Design review of a nanobody against a Delftia SMI1/KNR4 family protein

The starting design was a 113-residue nanobody that sat against its target, an SMI1/KNR4 family protein from Delftia, using all three CDR loops and part of its framework.

Target sequence: MNVLDLLGKYKNIRDAEIPKLGPHRIEKSIPYSGGIMTFEPGFSRPISPMLKKRFEFCSTWDNAYLSQKWLSIDEINNWENDEKINEWVNLRKENSYDGDPLEDYPMRNLAIFAINPYEPEEIYLVWDEGRLEPRVWHYFGAEFYRFNSFRRFLLYINGMMDDADTVREVI

Starting nanobody: QVQLQESGGGLVQAGGSLRLSCAASGNVSPGGPSGWYRQAPGKEREFVAAIGHLGGTAYADSVKGRFTISRDNAKNTVYLQMNSLKPEDTAVYYCASGFFRYWGQGTQVTVSS

Every structure and effect on binding described here came from computation, not from an experiment. Residues are numbered sequentially along each chain, not by an antibody scheme.

The binder's CDR2 hydrogen-bonded through its backbone to target E143 and Y145. P33 in CDR1 lay against target F140 and Y145, while CDR3 set F99 and F100 against mostly aromatic surface and paired R101 with target D163. Each candidate was made from, and compared with, the working design, meaning the best so far.

The first candidate was P33E+G98I, replacing that CDR1 proline and a CDR3 glycine whose backbone bonded to target Y156. Predicted affinity fell sharply. No reliable pose emerged, though a charge against aromatic rings was a plausible cost.

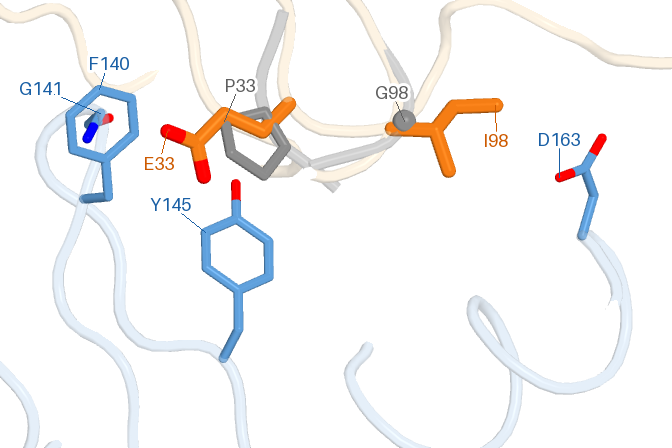
P33E+G98I overlaid on the earlier pose, with old side chains gray, new ones orange, and target F140, G141, Y145 and D163 blue. Each close-up shows one of several predicted models, with close polar atoms joined by dashes; the discussion ignores those that don't recur across predictions.

L54Y+G56V+T57V altered CDR2, where L54 and G56 bonded to target E143 and T57 grazed target G141 and A142. I'd call it a loser for predicted binding. Its placement was uncertain; bulkier side chains may have disturbed the loop's backbone bonds.

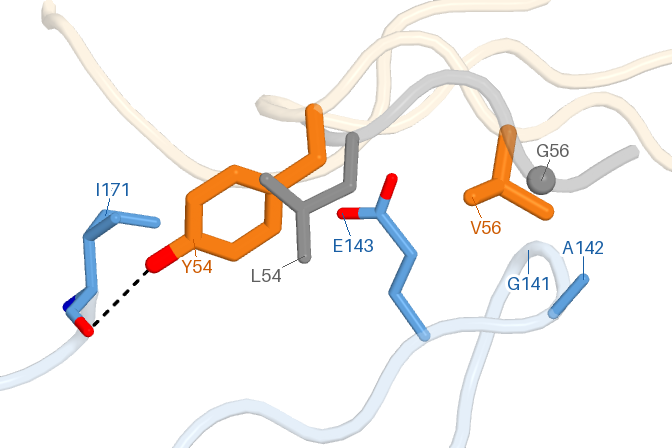
L54Y+G56V beside target G141, A142, E143 and I171.

G32L+G55A+T57I changed T57 again, along with G32, which brushed target Y145, and G55, another backbone partner of target E143. The model expected diminished binding. It offered no dependable pose, so the cause remained open.

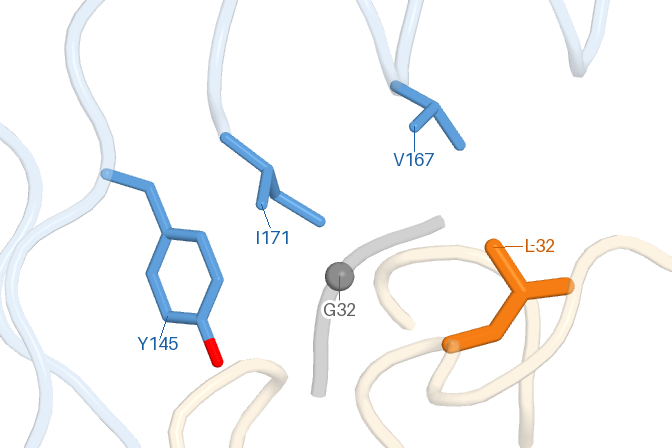
G32L overlaid on the earlier pose near target Y145, V167 and I171.

L54P+G55D replaced adjacent residues that both bonded to target E143. Think of it as a large predicted downgrade. The complex could not be placed with confidence, but proline lacks a backbone NH and may have broken the loop's hydrogen-bonding pattern.

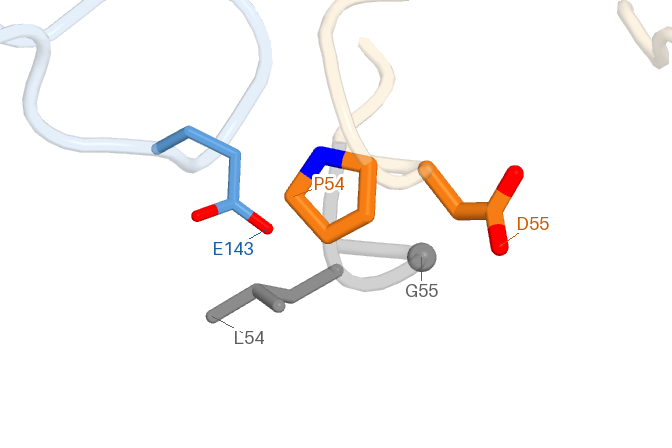
L54P+G55D beside target E143.

In H53V+F100I+Y102N, the old histidine had contacted target E143, Y145 and I171, the phenylalanine had rested on target L66 and F140, and the tyrosine had skimmed target D163. Set against the working design, this was a far weaker predicted binder. No trustworthy pose resulted; smaller, branched side chains perhaps covered less surface than the rings had.

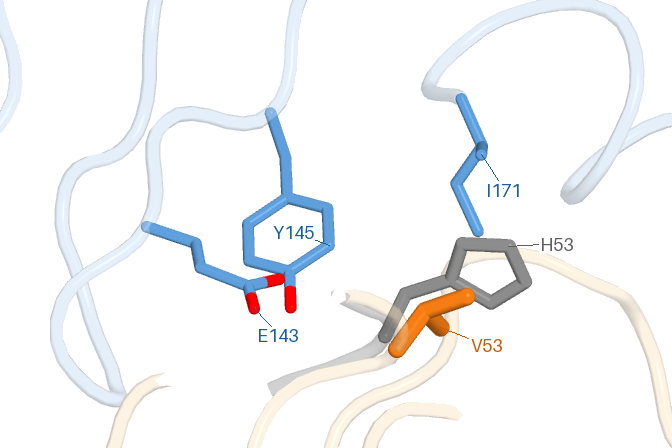
H53V overlaid on the earlier pose near target E143, Y145 and I171.

P33I+T57A+F99P changed the proline on target F140 and Y145, the peripheral T57, and F99, which nestled among target Y145, F147 and Y156. The nanobody was predicted to bind much less avidly. Its position was unresolved, but losing two residues from the aromatic patch seemed a likely cause.

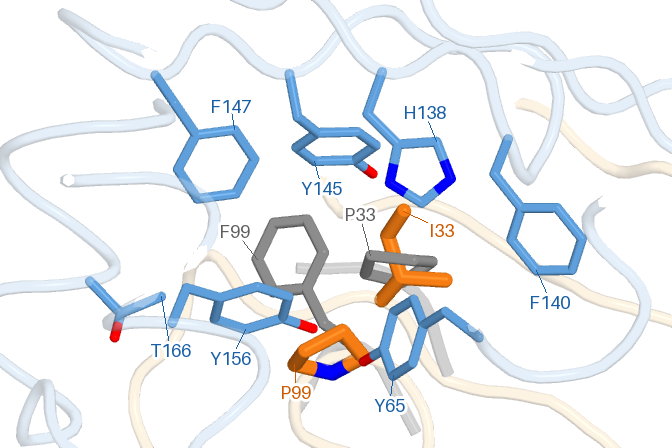
P33I+F99P overlaid on the earlier pose near target F140, Y145, F147 and Y156.

P33K+G52S+F99L revisited those two packing residues and included G52, which lightly touched target G141, E143 and Y145. Computed affinity dropped steeply. There was no firm pose to inspect, although lysine would probably be poorly solvated in the proline's place.

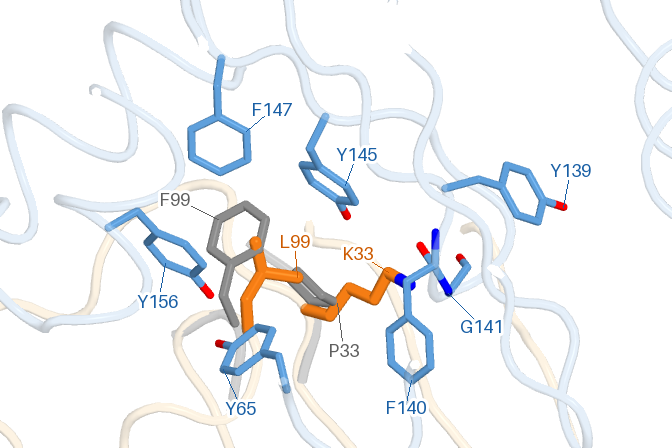
P33K+F99L overlaid on the earlier pose near target F140, Y145, F147 and Y156.

P30R+G56S+F100Y was also made on the starting sequence. P30 had no lasting contact, G56 bonded to target E143, and F100 lay on target L66 and F140. I'd call this a winner for predicted binding, and all three mutations entered the working design. S56 kept the backbone bond, added another hydrogen bond to target E143, and packed against it and A142. Y100 still met target F140 and gained packing and a backbone bond with target Y65, while R30 stayed free.

Elsewhere, binder Y37 reached target L66 and binder W103 bonded to target Y65, while binder F47 and A50 left target F140, A50 moving to G141. Serine's small hydroxyl plausibly suited the nearby carboxylate, but no mutation could be credited alone.

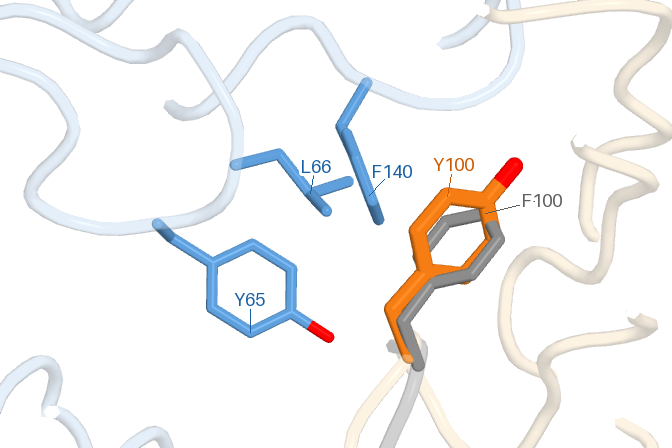
F100Y beside target Y65, L66 and F140.

S29E+G31T+Y100A replaced that new tyrosine, along with S29, which rested on target D163, and G31, which grazed target Y145 and I171. The model expected weaker binding. A100 made only glancing contact with target Y65, L66 and F140, and E29 and T31 scarcely reached the target. Lost ring packing was a likely cause, perhaps with repulsion between E29 and target D163.

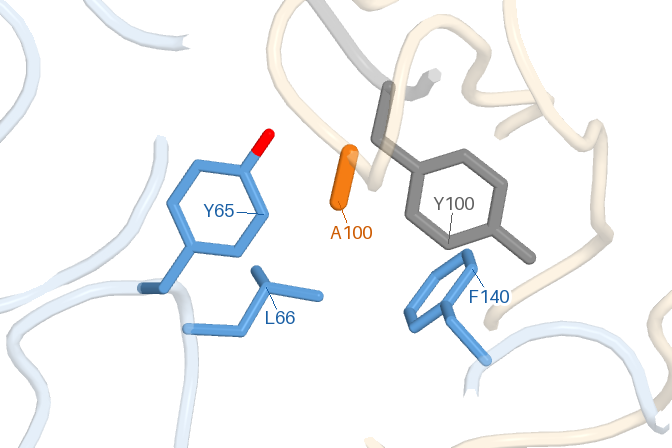
Y100A beside target Y65, L66 and F140.

S29K+T57Y+R101N changed two partners of target D163, the packed S29 and salt-bridged R101, plus T57 at the edge of target A142. It amounted to a major downgrade in modelled binding. The pose shifted, N101 bonded to the backbone of target I157, and K29 and Y57 offered little contact. Binder L54 reached target V167 and R168, but binder Y37 lost its bond to target E119. The new contacts apparently could not replace that bond and the salt bridge.

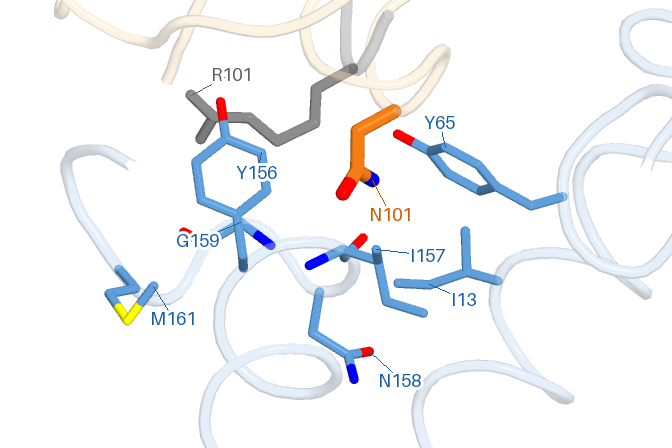
R101N near target Y156, I157 and M161.

S56N+F99L replaced the serine on target A142 and E143 and the ring now among target Y145, Y156, T166 and V170. Against the working design, it was a weaker predicted binder. N56 kept the serine's contacts, while L99 met target H138, Y145, F147 and Y156, and binder W103 lost its bond to target Y65. Leucine may have fitted the aromatic patch less well than a flat ring.

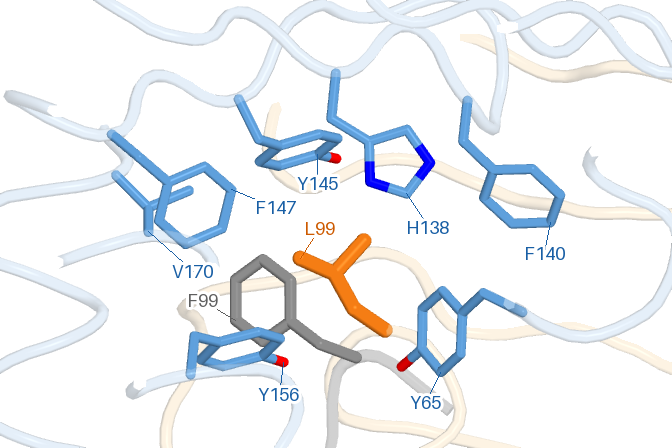
F99L among target H138, Y145, F147 and Y156.

In N27Y+P33L, the asparagine had only brushed target D163, whereas the proline had sat against target F140, G141 and Y145. The nanobody was expected to bind far less avidly. It docked differently, with L33 on target L91 and Y27 making no lasting contact, suggesting that leucine did not fit the proline's site.

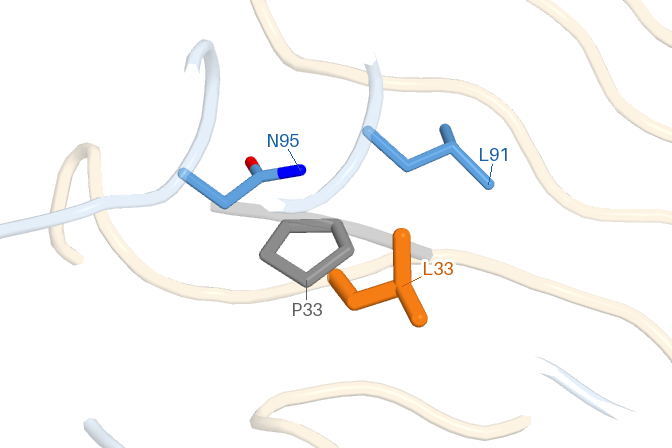
P33L near target L91 and N95, with the old binder overlaid on the new pose.

G55E+G98L replaced two glycines: G55 bonded to target E143, and G98 by then had no stable contact. Predicted affinity rose, and both mutations joined the working design. E55 kept the backbone bond, and L98 packed against target F140. Binder R101 gained target Y10 and Y65, while binder Y100 left Y65 and binder H53 left target I171. Covering an aromatic ring with leucine plausibly helped, although its effect was not separated from that of G55E.

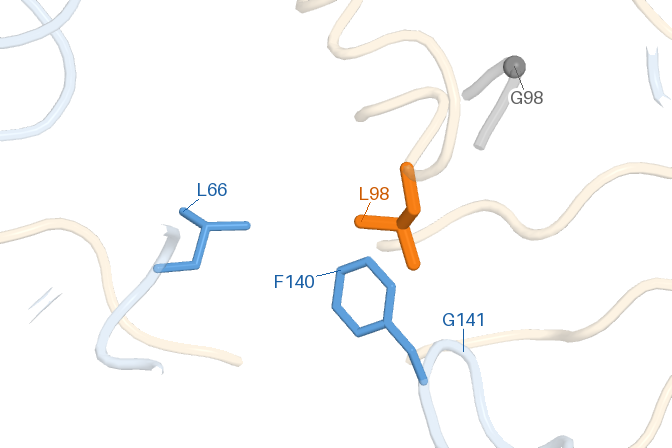
G98L near target L66, F140 and G141, with the old binder overlaid on the new pose.

P33L+Y100H changed the proline on target G141 and Y145 and the tyrosine now against target D163. I'd call it a heavy loser for predicted binding. No convincing pose was found, so crowding at position 33 was only a suspicion.

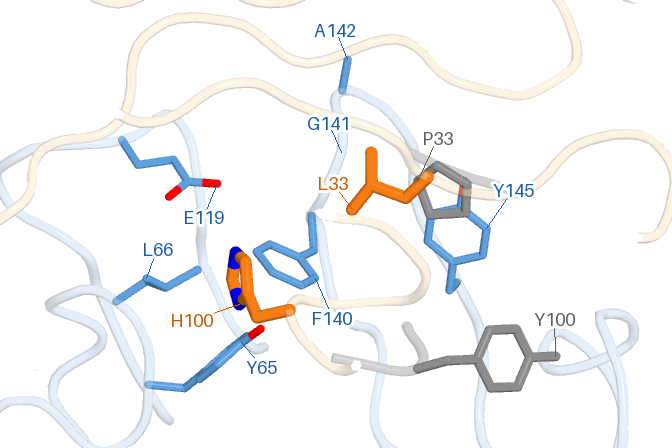
P33L+Y100H overlaid on the earlier pose near target Y65, F140, G141 and Y145.

S29D+P33I replaced the same proline and a serine that no longer held any contact. The model expected greatly diminished binding. The pose was unsettled, but with S29 unengaged, losing the proline was the likelier cause.

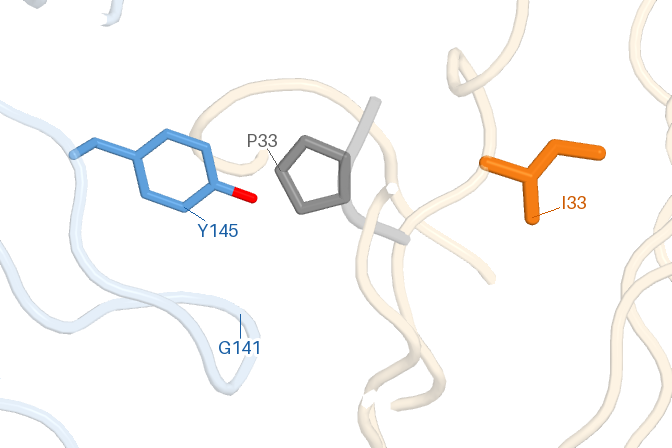
P33I overlaid on the earlier pose near target G141 and Y145.

S56Y+A58P altered two residues lying against target A142, with S56 also bonded to target E143. Think of it as a severe downgrade to predicted binding. Without a reliable pose, I could only infer that a large ring or a constrained backbone distorted CDR2.

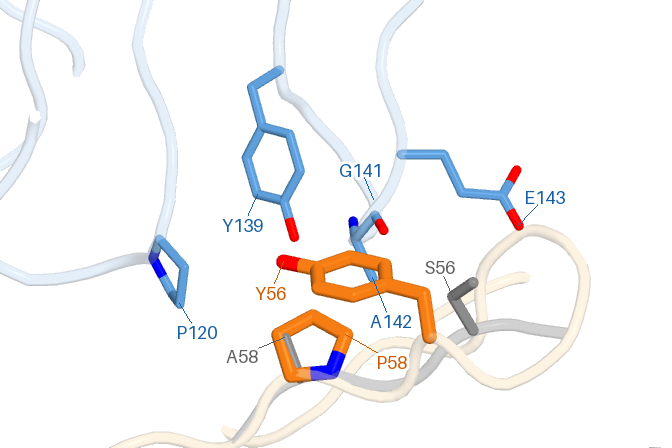
S56Y+A58P overlaid on the earlier pose near target G141, A142 and E143.

P33R+G52V+R101V touched all three loops. P33 lay on target G141 and Y145, G52 bonded backbone to backbone with target G141, and R101 met target Y10 and Y65 while salt-bridging target E17. Computed affinity fell a long way. No clear placement emerged; crowding near target G141 and the loss of the charge pair were both plausible reasons.

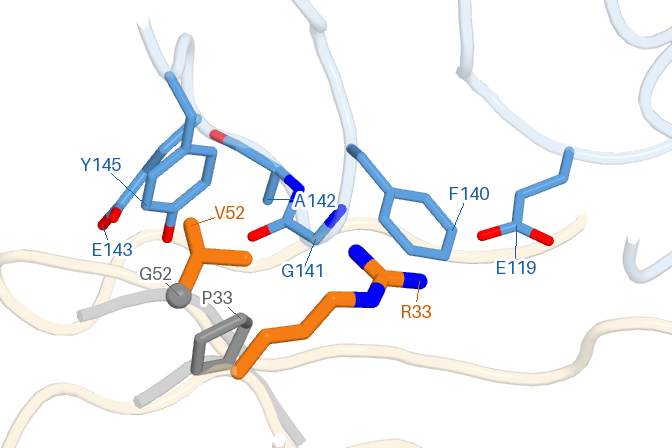
P33R+G52V overlaid on the earlier pose near target F140, G141, E143 and Y145.

The best design overall carried P30R+G55E+G56S+G98L+F100Y. It was predicted to bind far better than the start, with moderate confidence in its modelled interface.

Final nanobody: QVQLQESGGGLVQAGGSLRLSCAASGNVSRGGPSGWYRQAPGKEREFVAAIGHLESTAYADSVKGRFTISRDNAKNTVYLQMNSLKPEDTAVYYCASLFYRYWGQGTQVTVSS

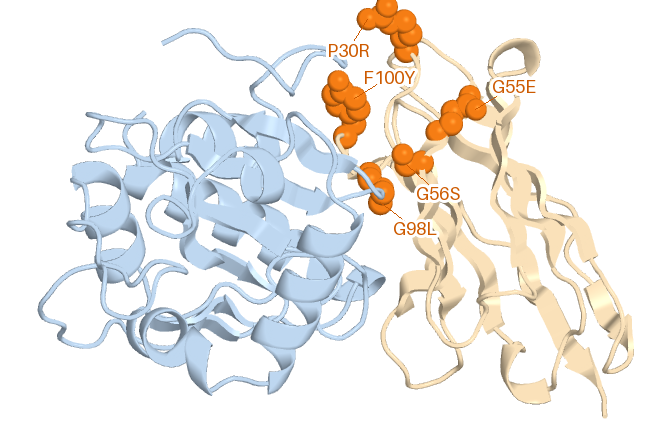
The final complex, with the target pale blue, the binder pale orange, and side chains that differ from the start as orange spheres.

The predictions favored a binder that laid its CDR2 backbone, from G52 to S56, along target G141 to Y145 and covered the neighboring aromatic surface. That meant compact proline at 33, leucine at 98 against target F140, and phenylalanine at 99 among target F140, Y145 and Y156. They also favored small residues at 52, 56 and 58, tyrosine at 100, and arginine at 101 within reach of an acidic target residue, while position 55 accepted glutamate. Framework Y37, R45, F47 and W103 completed the interface around target L21, L66, E119 and P120.

The clearest thing to avoid was replacing P33, since every candidate that did so had far worse predicted binding. New prolines in the contact loops, bulk at 56, and smaller side chains at 99 to 101 also accompanied predicted losses. Because the mutations always came in groups, each of these preferences remained an inference.